The target is a bacterial DUF1905 domain-containing protein, with the sequence: MEWVFDGEIFEWRGPAPFFFVAMPESDSAELKDEARSLIYWGQIPVHVVIGDTAFRTALFPKNGRYLVPLKDAVRSAAGIGEGDLITVALRPAWPSDDAPG

The starting binder is an antibody Fv, with these VH and VL sequences: VH: EVQLVESGPALVKPTQTLTLTCSFSGFSLSTSSVHASWIRQPPGKALEWLALILDFEGKEYITYSSSLKTRLTISKDTSKSQVVLTMTNMDPVDTATYYCARIPGFNPFALAAFPLWGRGTLVTVSS VL: QPVLTQPPSASGTPGQRVTISCSGSSSNIGSNDVSWYQQVPGTAPKLLIYGSNYRPSGVPDRFSGSKSATSASLAISGLQSEDEADYYCAAWNDDSDNPIVFGGGTKLTVL

Computed backbone of the complex, before any changes:
Amino acid sequence: MEWVFDGEIFEWRGPAPFFFVAMPESDSAELKDEARSLIYWGQIPVHVVIGDTAFRTALFPKNGRYLVPLKDAVRSAAGIGEGDLITVALRPAWPSDDAPG
Amino acid sequence: EVQLVESGPALVKPTQTLTLTCSFSGFSLSTSSVHASWIRQPPGKALEWLALILDFEGKEYITYSSSLKTRLTISKDTSKSQVVLTMTNMDPVDTATYYCARIPGFNPFALAAFPLWGRGTLVTVSS
Amino acid sequence: QPVLTQPPSASGTPGQRVTISCSGSSSNIGSNDVSWYQQVPGTAPKLLIYGSNYRPSGVPDRFSGSKSATSASLAISGLQSEDEADYYCAAWNDDSDNPIVFGGGTKLTVL
């Protein structure tokens, strides 16, 4: 199952500058139920696509929504930054999807 | 198994500089990101956070308690798998048990969640 | 004064349910998750709850956490004599001057 949503990139300045796009609250609830067996320390591993850029990351729960972290390498590759409105496609990273390491 | 052990002097004179070392075993700081804090507790009193050191995207981020910022320095020595705290101008009110603690793994929204603590080291500052 | 406010003490009898509150502000509990620690005298703190309501492996399910608005609560059901300890809440504080804050602690007595 795949989720597609729009969101604006924002900075959260904790101990370091982190950049995120937030998954809608209803989509976040559906993903949590679907991927419950993958949750580790509140995080869900996902495959993400933004434009032509594909990457793997972990989602972080905050205030009823999952936040998609956008690391520096991803922002550079996709040509995106704070304040941009982007379309995100993501799906859980099930162990069966990955090649044996 | 990952373990943290604090070490340093048990007794310090007023005005001296305290140096505390947090040694990691079962885990290499040269190959893993550092997410570590120092916390202290004066006898019979509450926990007080002191400092945080965090590796993120190839950069090192350091944060100090504002009231102690001018007296604290936190650093890491990855070759020795150690995190070091120095505190200048010690005073009897700084008598406390000093703990190091860390988060295994990285979660930017759980930075106050420390599942792994050292046993602590008591530092007494003579009057 | 601690940024997070806890009652200085709480008590209960074996088998009862006890709650310990932690009051903060929009910059800490209102925006960030809460952790809870148990400290038996003479030992290091032990993480009981992270992410406001998650238990680490090895923590009994009779410990539970919640938050609403700028407050958090730790609940201990089926109280046992070994639960007698100090309990601390902790959170990230978006105010850069005090980024990690602990509550003042609650001494739980089991009668």

The site includes a target loop, G14 to A16, flanked by the strand residues W12, P17 and F18. The binder also meets the aromatics F20 and F60, a loop carrying W41, and the charged residues K62, K71 and D72. Binder residues are marked VH or VL, and unmarked residues belong to the target. Numbering runs sequentially along each chain.

All structures and binding outcomes here are computed predictions, not measurements. Each design is made from, and compared with, the best sequence so far, called the template.

With VH L54G and VL D94T, binding is predicted to weaken. VH L54, in CDR-H2, lies against P15, and glycine leaves no side chain to do so. Its neighbours loosen too: VH L52 leaves P15, and VH F56 and VH Y61 leave A16, although VL P56 gains W41. VL D94 only grazes W12, and threonine makes no steady contact. The thinner packing around P15 is a likely cause, but the edits are not tested separately.

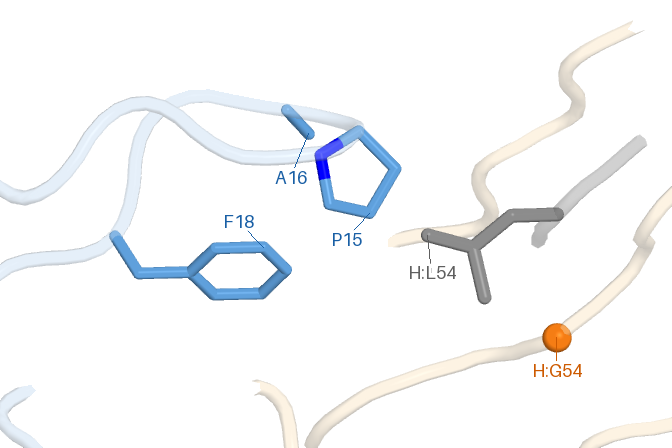
VH L54G beside P15, A16 and F18, with the old side chain in gray, the new one in orange and target residues in blue. These views use one predicted model apiece and draw its polar contacts as dashes; the discussion ignores those that don't recur across predictions.

The modelled interface after VH L52V, VH F56I and VH Y61A is plausibly less stable. All three edits shrink CDR-H2 side chains. Valine no longer reaches P15, isoleucine keeps F18 but loses A16, and alanine merely brushes P15 where tyrosine covered P15, A16 and P17. VH E57 also comes close to the like-charged D72. Prolines offer nonpolar rings to pack against, and the smaller residues probably cover too little of them.

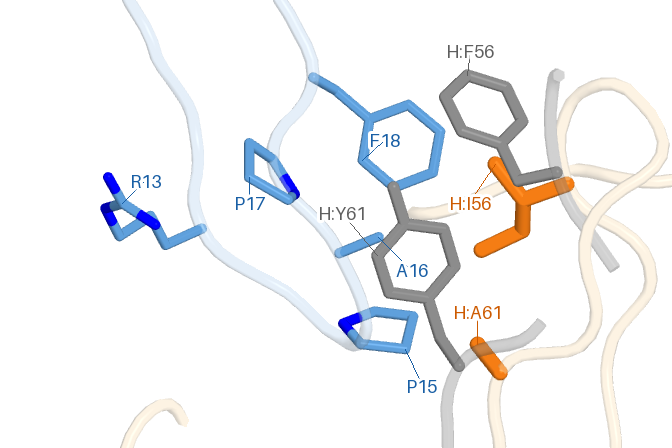
VH F56I and VH Y61A with R13, P15, A16, P17 and F18.

For VH L52M, VH L54M and VH Y61I, predicted affinity goes down. Both methionines still meet P15, and isoleucine holds P15 and A16 but not P17. VH F56 loses A16, while VH F106 gains F60 and VL P56 gains W41. Nonpolar character alone seems insufficient here, and the flat ring at VH 61 or the firmer shape of the leucines may matter.

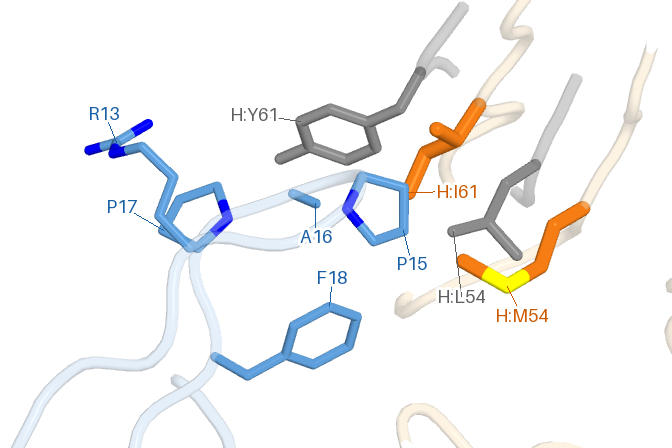
VH Y61I and VH L54M with the target stretch around P15, A16 and P17.

By the model's reckoning, the VH Y61W variant binds about as well as the template. Tryptophan gives up P15 but keeps A16 and P17. This single edit suggests that another aromatic ring can serve here, with no evident reward for extra size. The template keeps its tyrosine.

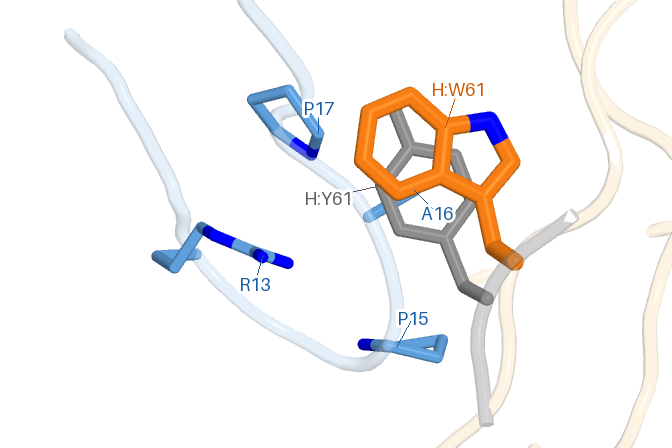
VH Y61W beside R13, P15, A16 and P17.

With VH P108G, VL Y50S and VL W92R, predicted binding weakens. The complex cannot be placed with confidence, so the new contacts are unknown. In the template, VH P108 in CDR-H3 rests on F18 and F60, the framework residue VL Y50 on W41, and VL W92 in CDR-L3 on W12, G14 and P15. Replacing all three rings plausibly removes too much packing at once.

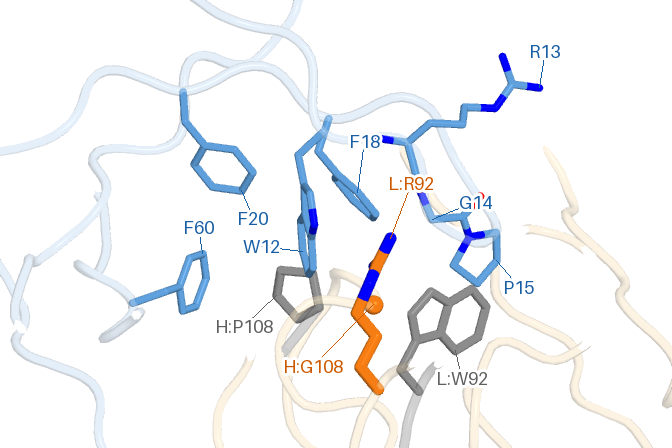
VL W92R and VH P108G with W12, G14, P15, F18, F20 and F60.

After VH E57D and VL N32Q, the computed interface is plausibly as stable as before. Aspartate, though shorter, preserves the packing on K71 and D72 and the hydrogen bond to the D72 backbone. In CDR-L1, glutamine loses the hydrogen bond that VL N32 makes to K62. New contacts from VH F56 to K71 and VH F106 to F60 may compensate. Neither edit is kept.

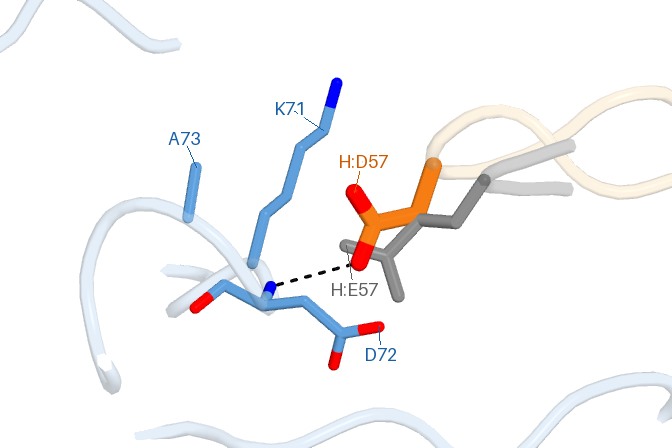
VH E57D beside K71, D72 and A73.

Predicted affinity falls for VH Y61K with VH N107Q. No reliable pose emerges. The first edit puts a flexible, charged chain where a ring covered P15 to P17. The second lengthens a CDR-H3 amide that hydrogen-bonds to the W41 backbone and touches F60. Either could disturb the fit.

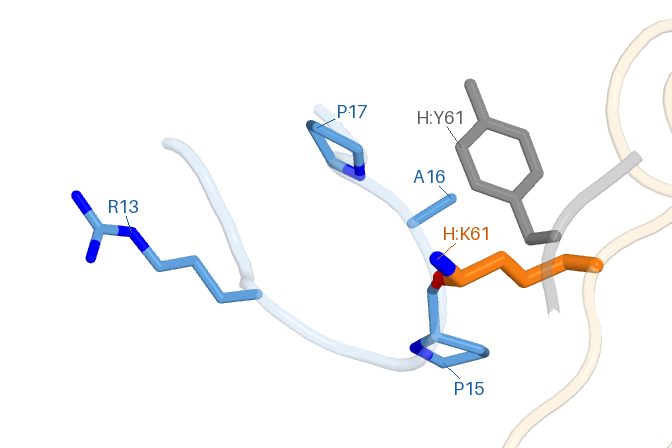
VH Y61K with R13, P15, A16 and P17.

The model rates the variant with VH F106S and VL Y50W about level with the template as a binder. Serine loses the phenylalanine's contact with F18 and only skims F60, while tryptophan keeps W41 and adds G42. A loss and a gain may cancel, or both positions may be tolerant. The template stays unchanged.

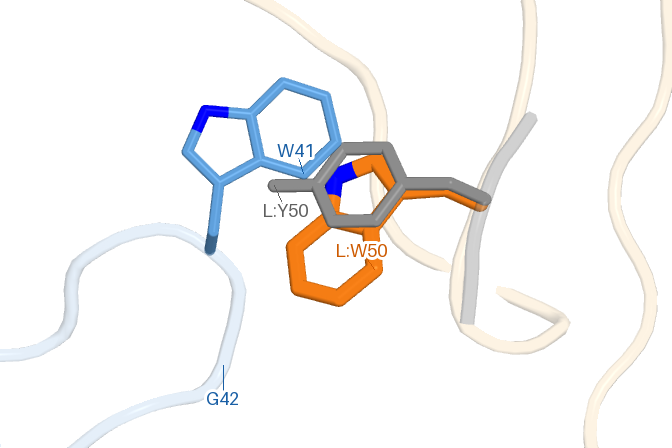
VL Y50W beside W41 and G42.

With VL D33N, predicted binding holds steady. Acid and amide alike make only glancing contact with P61, so this CDR-L1 charge appears to matter little. CDR-H3 shifts meanwhile, with VH F109 trading K62 and L67 for W41 and G42, and VH A110 reaching W41. The edit is not carried forward.

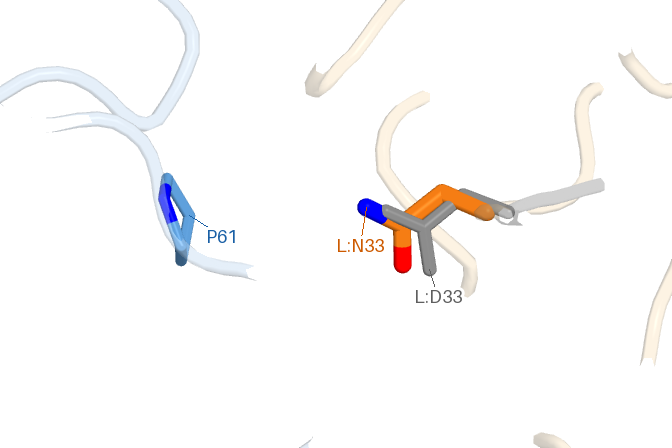
VL D33N beside P61.

The predicted interface after VH A113L, VL N53D and VL W92F is plausibly more stable. Alanine at VH 113 in CDR-H3 has no steady partner, whereas leucine reaches W41, whose broad indole suits a branched hydrocarbon. Phenylalanine at VL 92 keeps W12 and P15 but drops G14, and VH L54 loses P15. VL 53 makes no steady contact in either form. The added packing on W41 is an appealing explanation, though it is not isolated. All three edits enter the template.

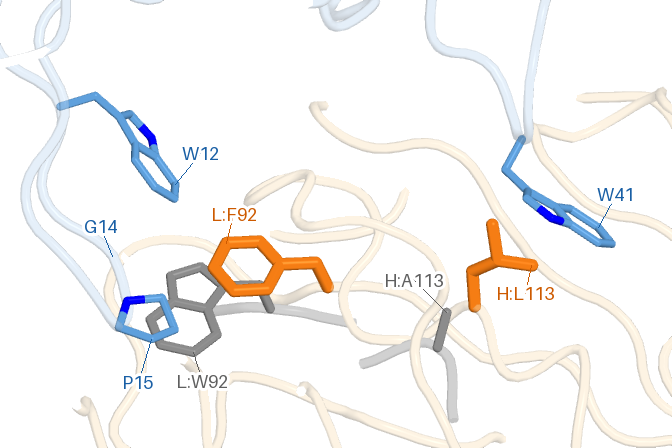
VL W92F and VH A113L with W12, G14, P15 and W41.

For VH F56I, VH F109K and VH L113M, predicted affinity drops sharply. VH F109 sits among W12, F20, F60, K62 and L67. Lysine still touches the three aromatics but brings a positive charge close to K62. VL N32 loses its hydrogen bond to K62, and VH P108 loses W12 and F60. Isoleucine at VH 56 again gives up A16, while methionine keeps W41. Charge repulsion in largely nonpolar surroundings is a likely contributor.

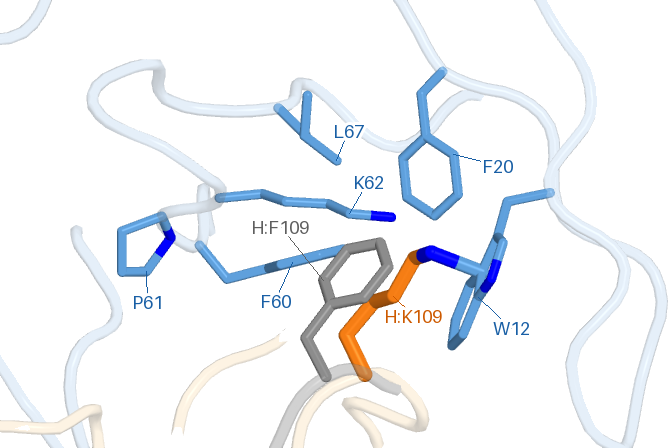
VH F109K among W12, F20, F60, P61, K62 and L67.

By the model's reckoning, VH E57P, VH F106I and VH L113Q together make a weaker binder than the template. Proline loses both the K71 contact and the hydrogen bond to the D72 backbone, which either acid could make. Isoleucine only brushes F18, and the polar glutamine scarcely meets W41. Three separate contacts fade together, so no single edit can be blamed.

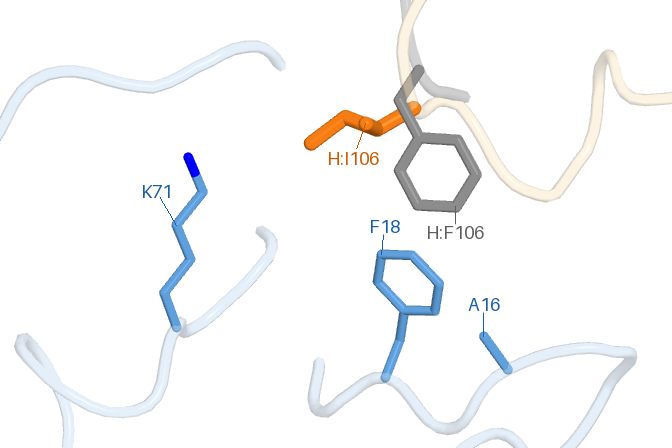
VH F106I with A16, F18 and K71.

With VH F56Y and VL S96L, binding is predicted to improve. Tyrosine retains the ring's packing on A16 and F18. In CDR-L3, serine has no steady contact, but leucine reaches G14 and P15. Glycine leaves the backbone exposed, and a nonpolar side chain can lie closely against it and the adjacent proline. That new coverage may explain the gain, although the tyrosine could contribute. Both edits join the template.

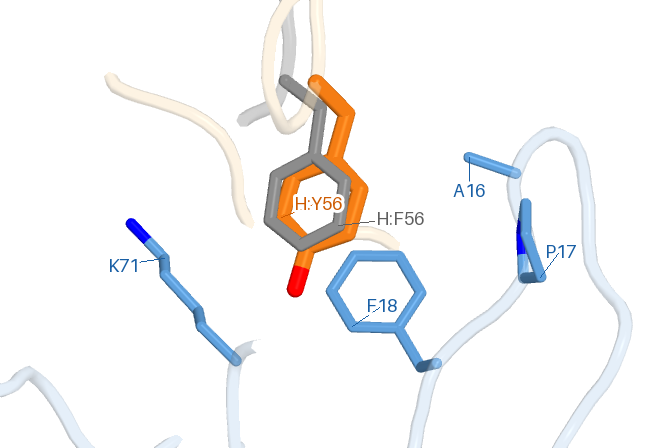
VH F56Y beside A16, P17, F18 and K71.

The modelled interface after VL D94F is plausibly much less stable. In the current template, this CDR-L3 aspartate forms a salt bridge with K62, a contact it lacked at the start. Phenylalanine cannot pair with the charge and finds no steady partner. VH Y56 also loses A16. New hydrogen bonds, from the VL S31 backbone to K62 and from VL Y54 to K32, apparently fail to make up the loss.

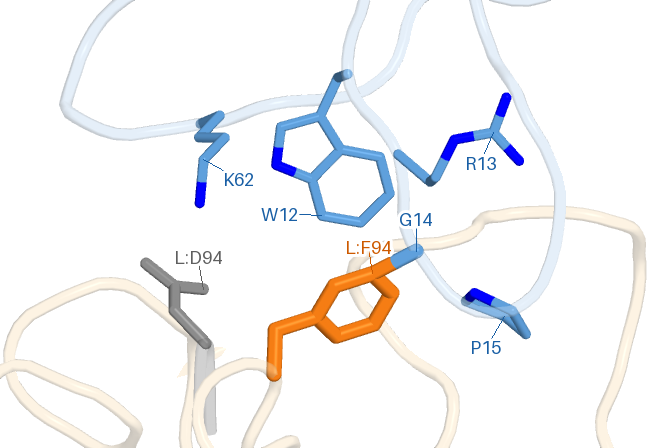
VL D94F with W12, R13, G14, P15 and K62.

Predicted affinity declines for VH F106L, VL S31Y and VL D94N. Leucine keeps F18, and tyrosine adds packing and hydrogen bonds at W12 and K62, where serine had little contact. However, the neutral asparagine loses the salt bridge, VL N32 loses its bond to K62, and VH F109 leaves F60. The new contacts, including some elsewhere with P15, Y40 and K32, seem not to replace the charge pair.

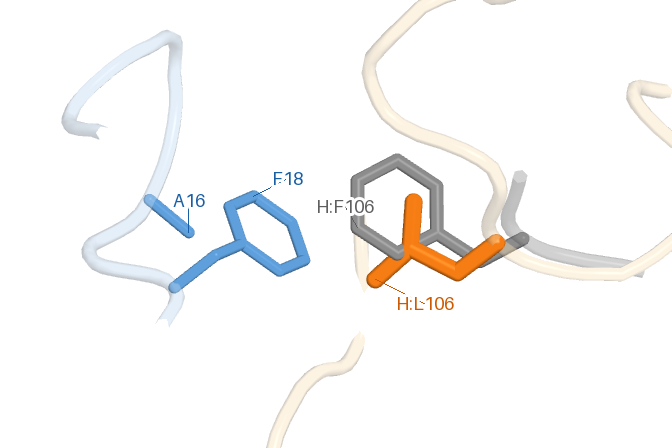
VH F106L beside A16 and F18.

The model ranks the VL D94S variant as a weaker binder than the template. Serine makes no steady contact, and the surrounding changes match those seen with phenylalanine. Since a small polar residue and a large aromatic both fare worse as single edits, the missing negative charge is the probable common cause. The contacts do not explain why phenylalanine costs more.

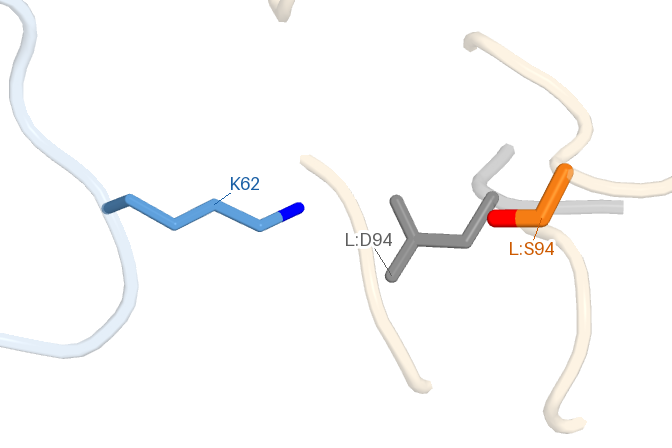
VL D94S beside K62.

With VH F109P, predicted binding improves. The phenylalanine's packing on W12, F20, F60, K62 and L67 disappears, and proline only grazes F18, Q43 and F60. The loop rearranges: VH F106 moves from F18 to Y40, and VH N107 from Q43 and F60 to K71, while VH L54 regains P15. These contacts do not readily explain the gain. Proline restricts the backbone and may favor a better-fitting CDR-H3 shape, without the charge that lysine brought. The edit is kept.

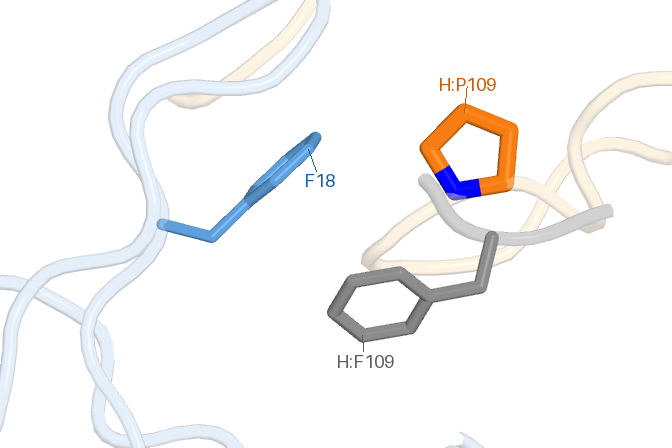
VH F109P near F18, with the old binder laid onto the new pose.

This is the best design overall, with a confidently modelled interface and predicted binding far better than at the start. It carries VH F56Y, VH F109P, VH A113L, VL N53D, VL W92F and VL S96L: VH: EVQLVESGPALVKPTQTLTLTCSFSGFSLSTSSVHASWIRQPPGKALEWLALILDYEGKEYITYSSSLKTRLTISKDTSKSQVVLTMTNMDPVDTATYYCARIPGFNPPALALFPLWGRGTLVTVSS VL: QPVLTQPPSASGTPGQRVTISCSGSSSNIGSNDVSWYQQVPGTAPKLLIYGSDYRPSGVPDRFSGSKSATSASLAISGLQSEDEADYYCAAFNDDLDNPIVFGGGTKLTVL

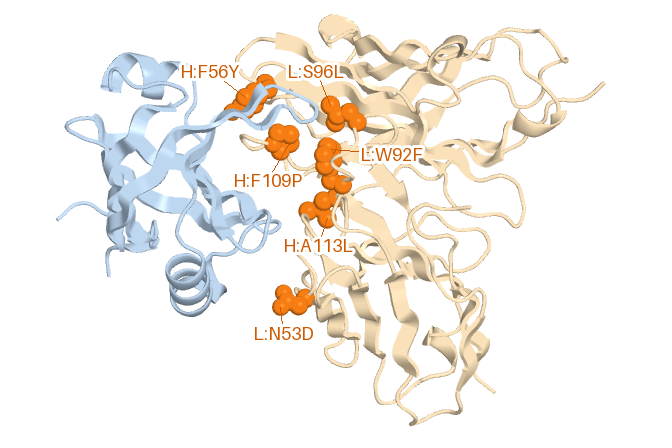
The whole final complex, with the target in pale blue, the binder in pale orange and side chains that differ from the start as orange spheres.

The predictions favor broad nonpolar coverage of the target from W12 to F18. That means leucines at VH 52, VH 54 and VL 96 against the loop around P15, and aromatic rings at VH 56, VH 61 and VL 92. On W41 they favor leucine at VH 113 and an aromatic at VL 50. In CDR-H3 they favor proline at VH 109 next to VH P108, which in the final model packs on F18, F20, F60 and P69 and hydrogen-bonds through its backbone to Q43.

Among polar contacts, the clearest predicted preference is for aspartate at VL 94, paired with K62. Either acid at VH 57 can bond to the D72 backbone. The predictions disfavor removing the VL 94 charge and, less certainly because those edits come in groups, shrinking the side chains around P15, putting a polar residue at VH 113, or placing a positive charge near K62.